# Tuning a nanobody against thioredoxin

The starting design is a 112-residue nanobody that rests its three CDRs and several framework residues against loops and a helix of a Bacillales thioredoxin. All structures and binding effects here are computed, not measured.

Target sequence: MSINIASIDNYQELVKEGFVIVDFYTDFCAPCKRFAKILDDVDFEMSFVNIVKVNATHYPELAERFDIKASPTVLFYKDNVIVEQHVGVIEMEPLKEKIASYIY

Starting design: EVQLVESGGGLVQAGGSLRLSCVASGITISNRLMAWYRQPPGNERDWVATIKGDMTQYADSVKGRFTVSRDNAKNTLYLQMNSLEPEDTATYYCWDFGEKIWGQGTLVTVSS

This is the structural model for those sequences.
Amino acid sequence: MSINIASIDNYQELVKEGFVIVDFYTDFCAPCKRFAKILDDVDFEMSFVNIVKVNATHYPELAERFDIKASPTVLFYKDNVIVEQHVGVIEMEPLKEKIASYIY
Amino acid sequence: EVQLVESGGGLVQAGGSLRLSCVASGITISNRLMAWYRQPPGNERDWVATIKGDMTQYADSVKGRFTVSRDNAKNTLYLQMNSLEPEDTATYYCWDFGEKIWGQGTLVTVSS
């Protein structure tokens, strides 16, 4: 229903239930800023989607746990299980299609 | 063979200054995404500052007092810490995003 900012302390609570999109980004990342705008639009259009953002520069332990090698990196959770990982920006229409595939 | 070695920590009185160094080997640090963190005694590691090229960003708690920089010729990252407070007491670490490596840290103790 909203975009939540993760830390090491709340990450597990944010991803444990339902369908969650996790966006790992870094400081000084132009593609990350572009993808953030796409995520804002998804949040507006698809209010049932939970979005979690993780600054991999500020929380290196999370970047290490999930072996985040590039930014942005997107994890898709369904009921506490990572069902997909995508490196790079996902454009609006492909992203909406992917969300629909996991919801139904 | 990639290695980061921090130095420059020590005991300093509140209001004082220190400059920390992070010497890199096995990588060339120019234009890399690198960061400083600190771990206060008994607490988790907190982000302090990030640098990439000429771009820098700081945690609110250190903004205006700390400056991150680098010397490409010496392959060294610096953290200039001014107006130190007892709350700045911590082990300070540098980190490289690409290699996911840490230094061993350097202890800074700020006495009141």

Numbering runs sequentially along each chain, without an antibody scheme. In CDR1, L33 touches target T26. CDR2 gathers T50, K52, M55 and Q57 around target F28, with T50 also hydrogen-bonding to target D27. In CDR3, W95 meets target P60 and E64, F97 meets target T26 and K69, and K100 meets target A63 and I68. Framework residues Y37, W47 and W102 lie along target T57, H58, P60 and E64.

Each variant is made from the best design so far, the incumbent, and compared with it.

## 1. M55Y

If we introduce M55Y in CDR2, should we expect the binder to improve?

Result: No, expect a steep decline. M55 lies against target F28, but the tyrosine variant cannot be placed reliably on the target. A rigid ring may fit poorly where flexible methionine settles in. The starting design stays.

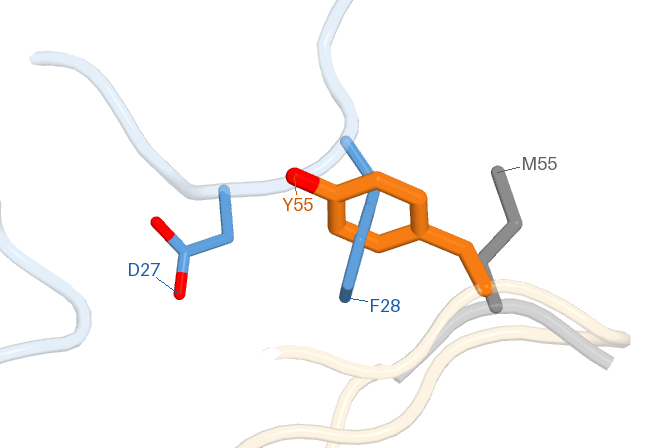
M55Y laid onto the incumbent's pose, with the old side chain gray, the new one orange, and target D27 and F28 blue. In every panel, a dashed line is a polar contact in that particular model; some don't hold up in repeat predictions, and the text doesn't count them.

## 2. K100Y

Good or bad for predicted binding: K100Y in CDR3?

Result: Neither good nor bad. Tyrosine keeps lysine's hydrogen bond to the target's I68 backbone, adds one to the A63 backbone, and spreads over E64, D67 and K69. Binder W95 loses its hydrogen bond to target E64, possibly offsetting the gains. K100 stays.

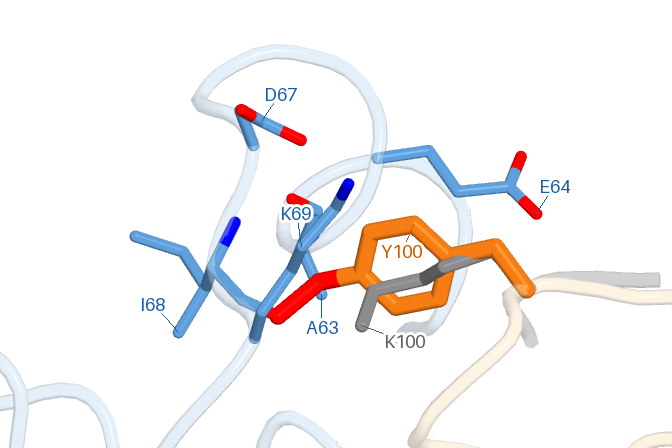
K100Y beside target A63, E64, D67, I68 and K69.

## 3. W95F

Does W95F in CDR3 reduce predicted binding to the target?

Result: Yes, it reduces it sharply. W95 rests on target P60 and donates a hydrogen bond to target E64, which phenylalanine cannot do. With no dependable pose for the variant, however, the cause is unclear. W95 stays.

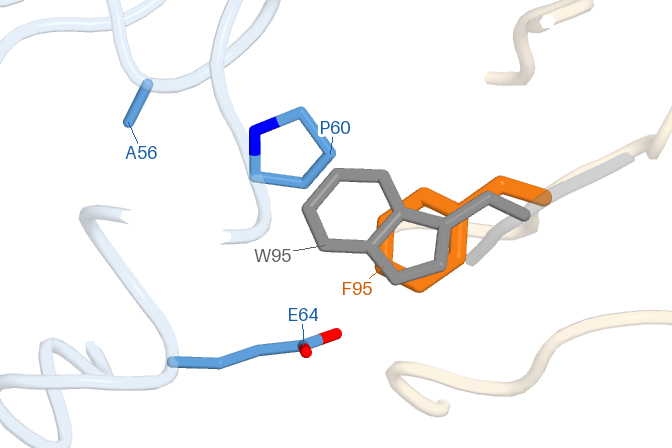
W95F with target A56, P60 and E64.

## 4. T56S, Q57A and K100L

If we introduce T56S and Q57A in CDR2 with K100L in CDR3, should we expect the binder to improve?

Result: Yes, improvement is expected. Leucine trades lysine's backbone hydrogen bond for broader packing across target A63, E64, D67, I68 and K69. Position 56 still only grazes target F28, and A57 keeps glutamine's contact with that ring. Binder W95 now reaches target T57, and binder F97 reaches target A70 and S71, while binder T50 lets go of target D27 and T57.

Closer CDR3 packing may explain the gain, but no single mutation can be credited. All three enter the new incumbent.

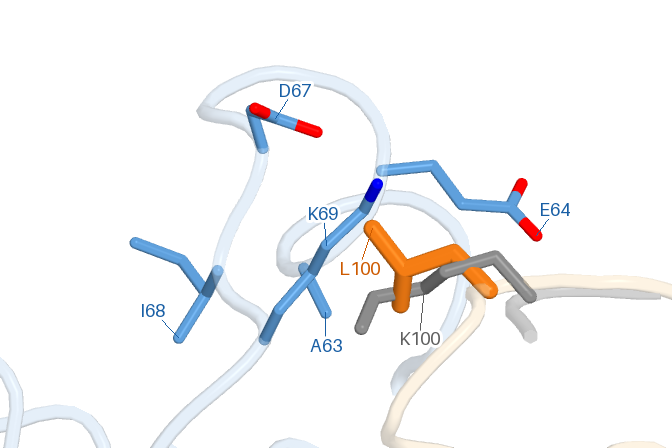
K100L beside target A63, E64, D67, I68 and K69.

## 5. L33F

Good or bad for predicted binding: L33F in CDR1?

Result: Very bad. The incumbent's leucine touches target T26 and T57, whereas phenylalanine keeps only T26. The flat, larger ring probably suits the space beside these threonines less well. L33 stays.

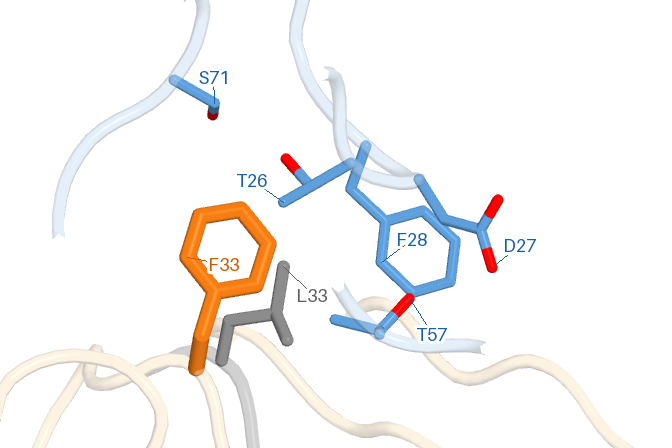
L33F among target T26, D27, F28, T57 and S71.

## 6. L33A

Does L33A reduce predicted binding to the target?

Result: Yes, greatly. No trustworthy pose emerges, and alanine is probably too short to replace leucine's packing against target T26 and T57. The mutation is dropped.

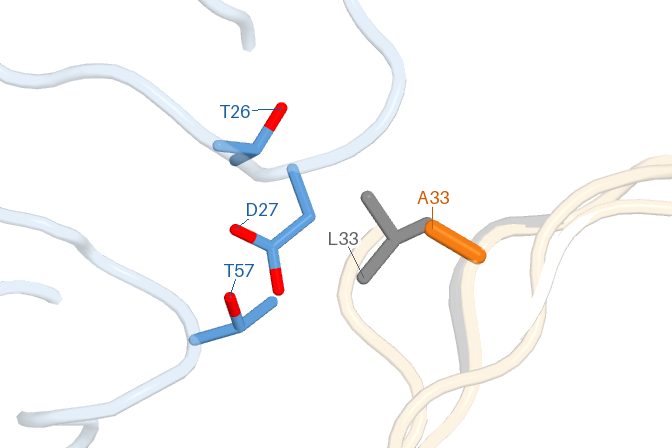
L33A laid onto the incumbent's pose near target T26, D27 and T57.

## 7. I51V

If we introduce I51V in CDR2, should we expect the binder to improve?

Result: No, expect no meaningful change. Both residues merely brush target F28, so removing a methyl group seems to cost the interface little. I51 stays.

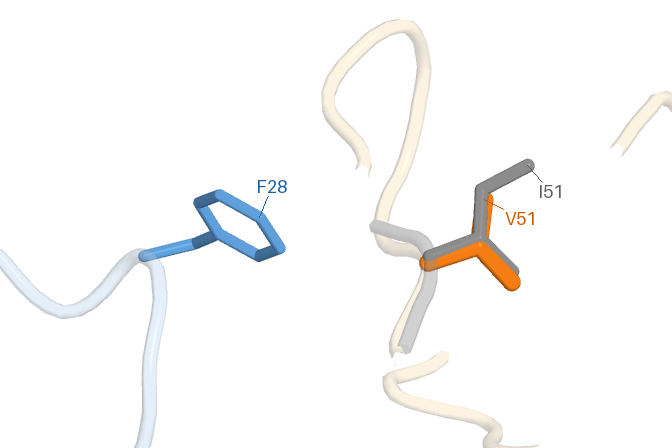
I51V near target F28.

## 8. G98N

Good or bad for predicted binding: G98N in CDR3?

Result: Neither. Glycine hardly meets target K69, while asparagine hydrogen-bonds to its backbone. The new bond may only replace bonds to water, leaving little net gain. G98 stays.

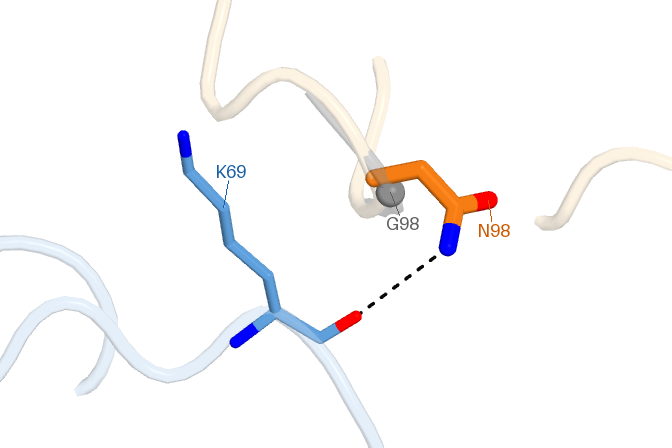
G98N beside target K69.

## 9. L33S

Does L33S in CDR1 reduce predicted binding to the target?

Result: Yes, severely. Small, polar serine only skims target T26 and T57, suggesting that leucine's hydrophobic bulk matters. Binder T50 and F97 pick up contact with target T57, but T50 leaves target F28. Leucine is retained.

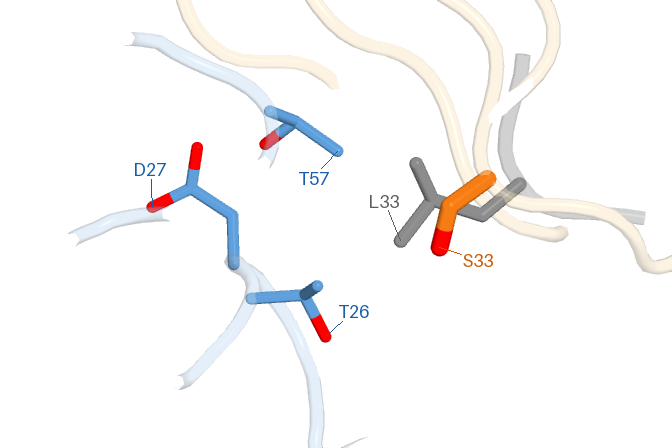
L33S with target T26, D27 and T57.

## 10. L33V, W95G and F97V

If we introduce L33V in CDR1 with W95G and F97V in CDR3, should we expect improvement?

Result: No, expect a decline. V33 gives up packing on target T26 and T57, G95 has no lasting contact, and V97 leaves target T26 and the I68–S71 loop for A56 and T57. Binder T50 regains target D27 and T57, apparently too little to offset three smaller side chains. None is kept.

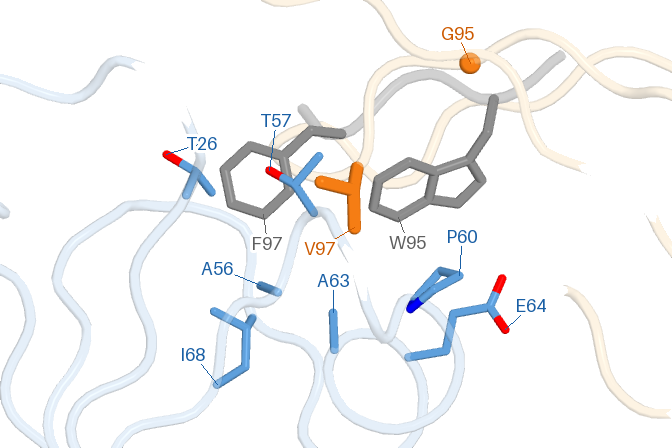
F97V and W95G with target residues including T26, A56, T57, P60 and E64.

## 11. T50S

Good or bad for predicted binding: T50S in CDR2?

Result: Good. Serine keeps threonine's contact with target F28 and restores the starting design's hydrogen bond to target D27. Without the methyl group, the hydroxyl may turn more freely toward the carboxylate. Binder L33 also gains target F28, though it and binder W95 lose target T57. This variant becomes the incumbent.

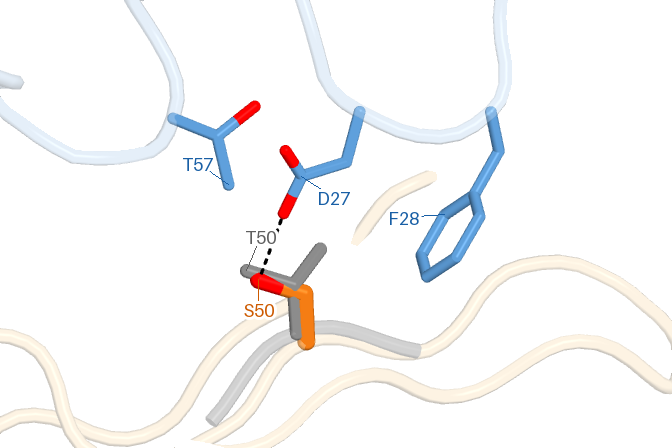
T50S beside target D27, F28 and T57.

## 12. W95L

Does W95L in CDR3 reduce predicted binding to the target?

Result: No, predicted binding holds. Leucine loses the hydrogen bond to target E64 and scarcely reaches target P60, while binder F97 shifts from target I68, K69 and A70 to A56 and T57. That bond thus appears dispensable, though the contacts do not explain why leucine is tolerated at 95 and phenylalanine is not. W95 stays.

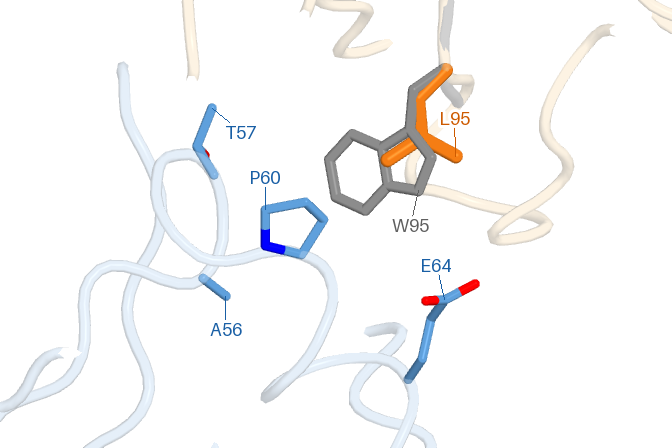
W95L with target A56, T57, P60 and E64.

## 13. E99N

If we introduce E99N in CDR3, should we expect the binder to improve?

Result: No, expect no meaningful change. Charged or neutral, this residue makes only glancing contact with target K69. Binder W95 loses its hydrogen bond to target E64 without evident cost. E99 stays.

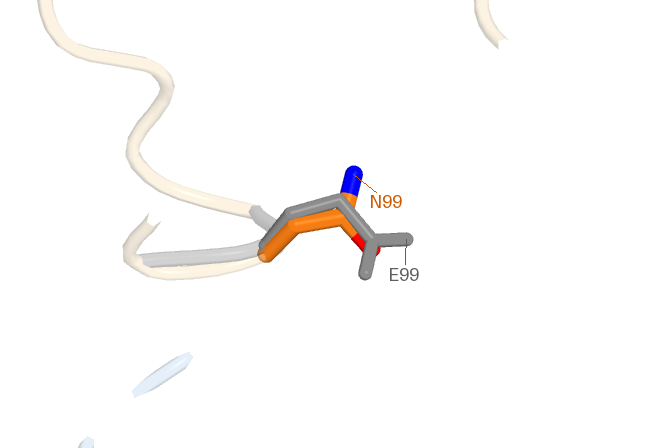
E99N, with no target residue close enough to draw.

## 14. S50R

Good or bad for predicted binding: S50R in CDR2?

Result: Very bad. Serine bonds to target D27 and touches target F28, whereas the arginine variant finds no convincing placement. A positive charge might suit aspartate, but the site probably lacks room for so long a side chain. S50 stays.

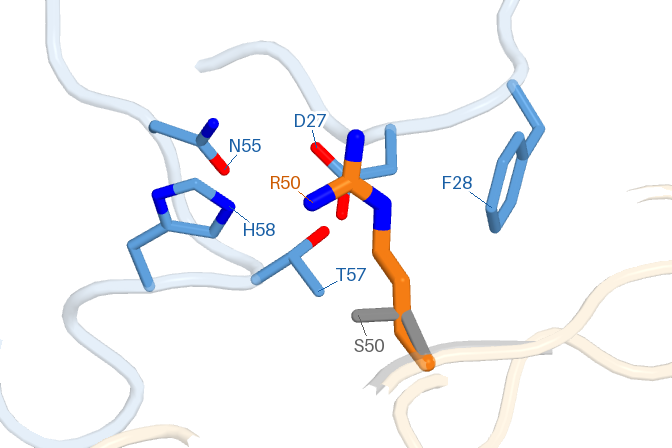
S50R laid onto the incumbent's pose near target D27, F28, N55, T57 and H58.

## 15. K52M, M55F and F97N

Do K52M and M55F in CDR2, with F97N in CDR3, reduce predicted binding?

Result: Yes, drastically. In the incumbent, K52 and M55 lie against target F28, and F97 spans target T26 and I68–A70. Altering both patches leaves the pose uncertain, and the blame cannot be divided. The incumbent stands.

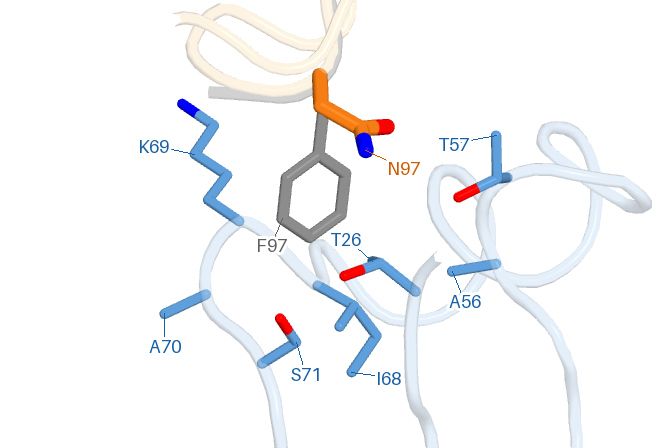
F97N laid onto the incumbent's pose near target T26, A56, T57 and I68–S71.

## 16. S56T, F97T and E99N

If we introduce S56T in CDR2 with F97T and E99N in CDR3, should we expect improvement?

Result: No, expect a decline. T97 only grazes target I68 and K69, while positions 56 and 99 remain peripheral. Binder L100 loses target A63 and E64, and binder W95 loses its hydrogen bond. Since E99N alone is neutral, the missing ring is a plausible but unproven cause. None is kept.

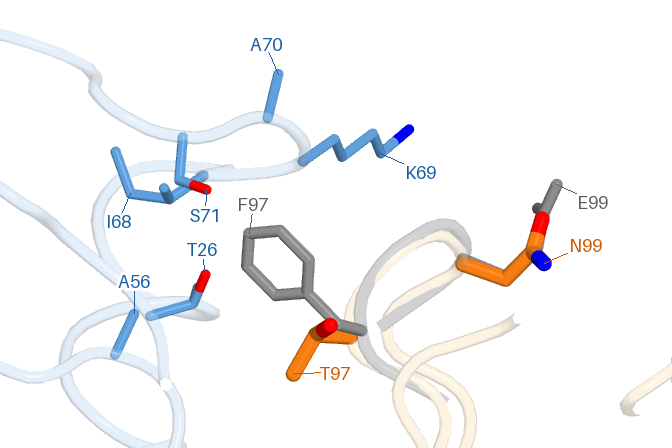
F97T and E99N with target T26, A56 and I68–S71.

## 17. L33W, A57S and G98Y

Good or bad for predicted binding: L33W, A57S and G98Y, one in each CDR?

Result: Very bad. The original residues respectively touch target T26 and F28, rest on F28, and brush K69, but the variant has no reliable pose. Given L33F, bulky tryptophan is a likely culprit, although it is not tested alone. The incumbent stands.

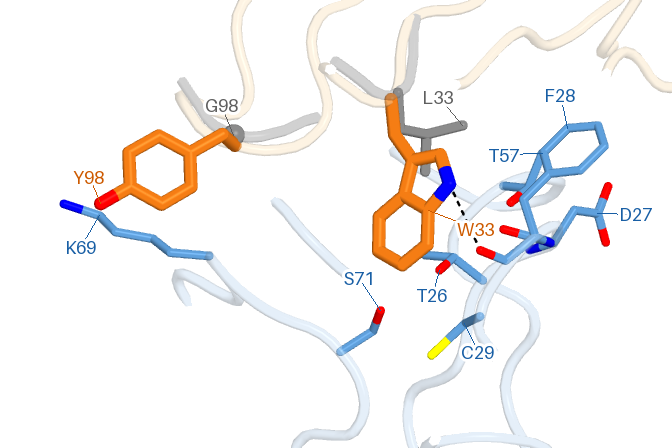
L33W and G98Y laid onto the incumbent's pose near target T26–C29, T57, K69 and S71.

## 18. F97W

Does F97W in CDR3 reduce predicted binding to the target?

Result: Yes, it reduces it. Tryptophan keeps phenylalanine's partners and adds target A56 and A63. However, binder L100 loses target A63 and I68, and binder W95 no longer bonds to target E64. The larger ring seems to crowd its neighbors. F97 stays.

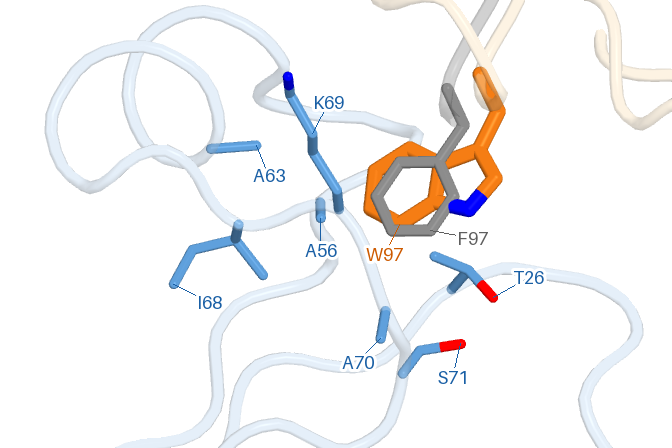
F97W among target T26, A56, A63 and I68–S71.

## 19. S50T, M55R and A57R

If we introduce S50T, M55R and A57R in CDR2, should we expect improvement?

Result: No, expect a decline. All three positions still touch target F28, and R57 forms a salt bridge with target D27. Yet position 50 loses its hydrogen bond to that aspartate, and binder L33 slips from target F28 to T57. Undoing T50S may account for this, though the arginines could contribute. None is kept.

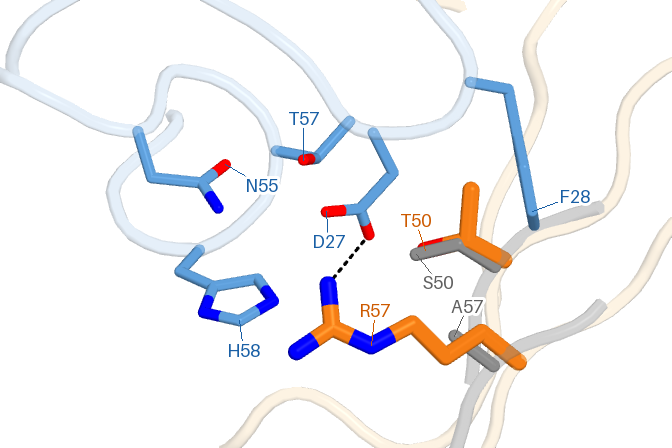
S50T and A57R with target D27, F28, N55, T57 and H58.

## What does this target want from a binder?

The best design is variant 11, carrying T50S, T56S, Q57A and K100L. It is predicted to bind far better than the starting design, with a confidently modelled interface.

Final design: EVQLVESGGGLVQAGGSLRLSCVASGITISNRLMAWYRQPPGNERDWVASIKGDMSAYADSVKGRFTVSRDNAKNTLYLQMNSLEPEDTATYYCWDFGELIWGQGTLVTVSS

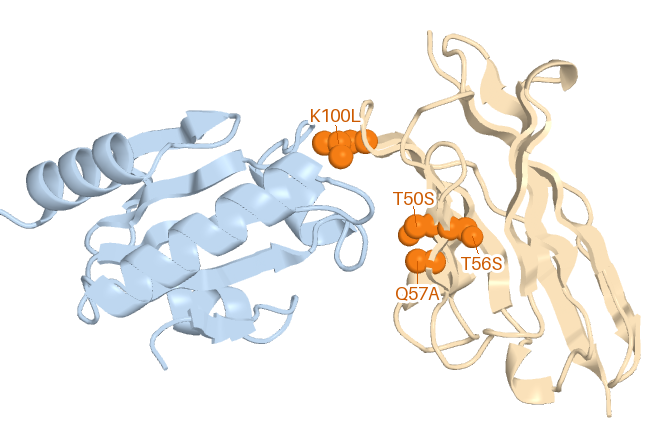
The final complex, with the target pale blue, the binder pale orange, and side chains that differ from the start as orange spheres.

Around target T26, D27 and F28, the predictions favor leucine at binder position 33 and a small hydrogen-bonding serine at 50, with binder K52, M55 and A57 lining the target's ring. Along target A63–A70, they favor hydrophobic side chains that fit together: F97 and L100, the latter supported only in combination with S56 and A57.

Binder W95 meets the target helix at P60 and E64, although leucine serves about as well. Framework Y37, W47 and W102 also contact the target but remain untested. The single mutations at binder positions 51, 98 and 99 change little.

The predictions argue against shrinking or enlarging L33, and against arginine at 50, tyrosine at 55, phenylalanine at 95 and tryptophan at 97. They appear to reward side chains that suit the available space and preserve their neighbors' contacts more than an added hydrogen bond or salt bridge as such.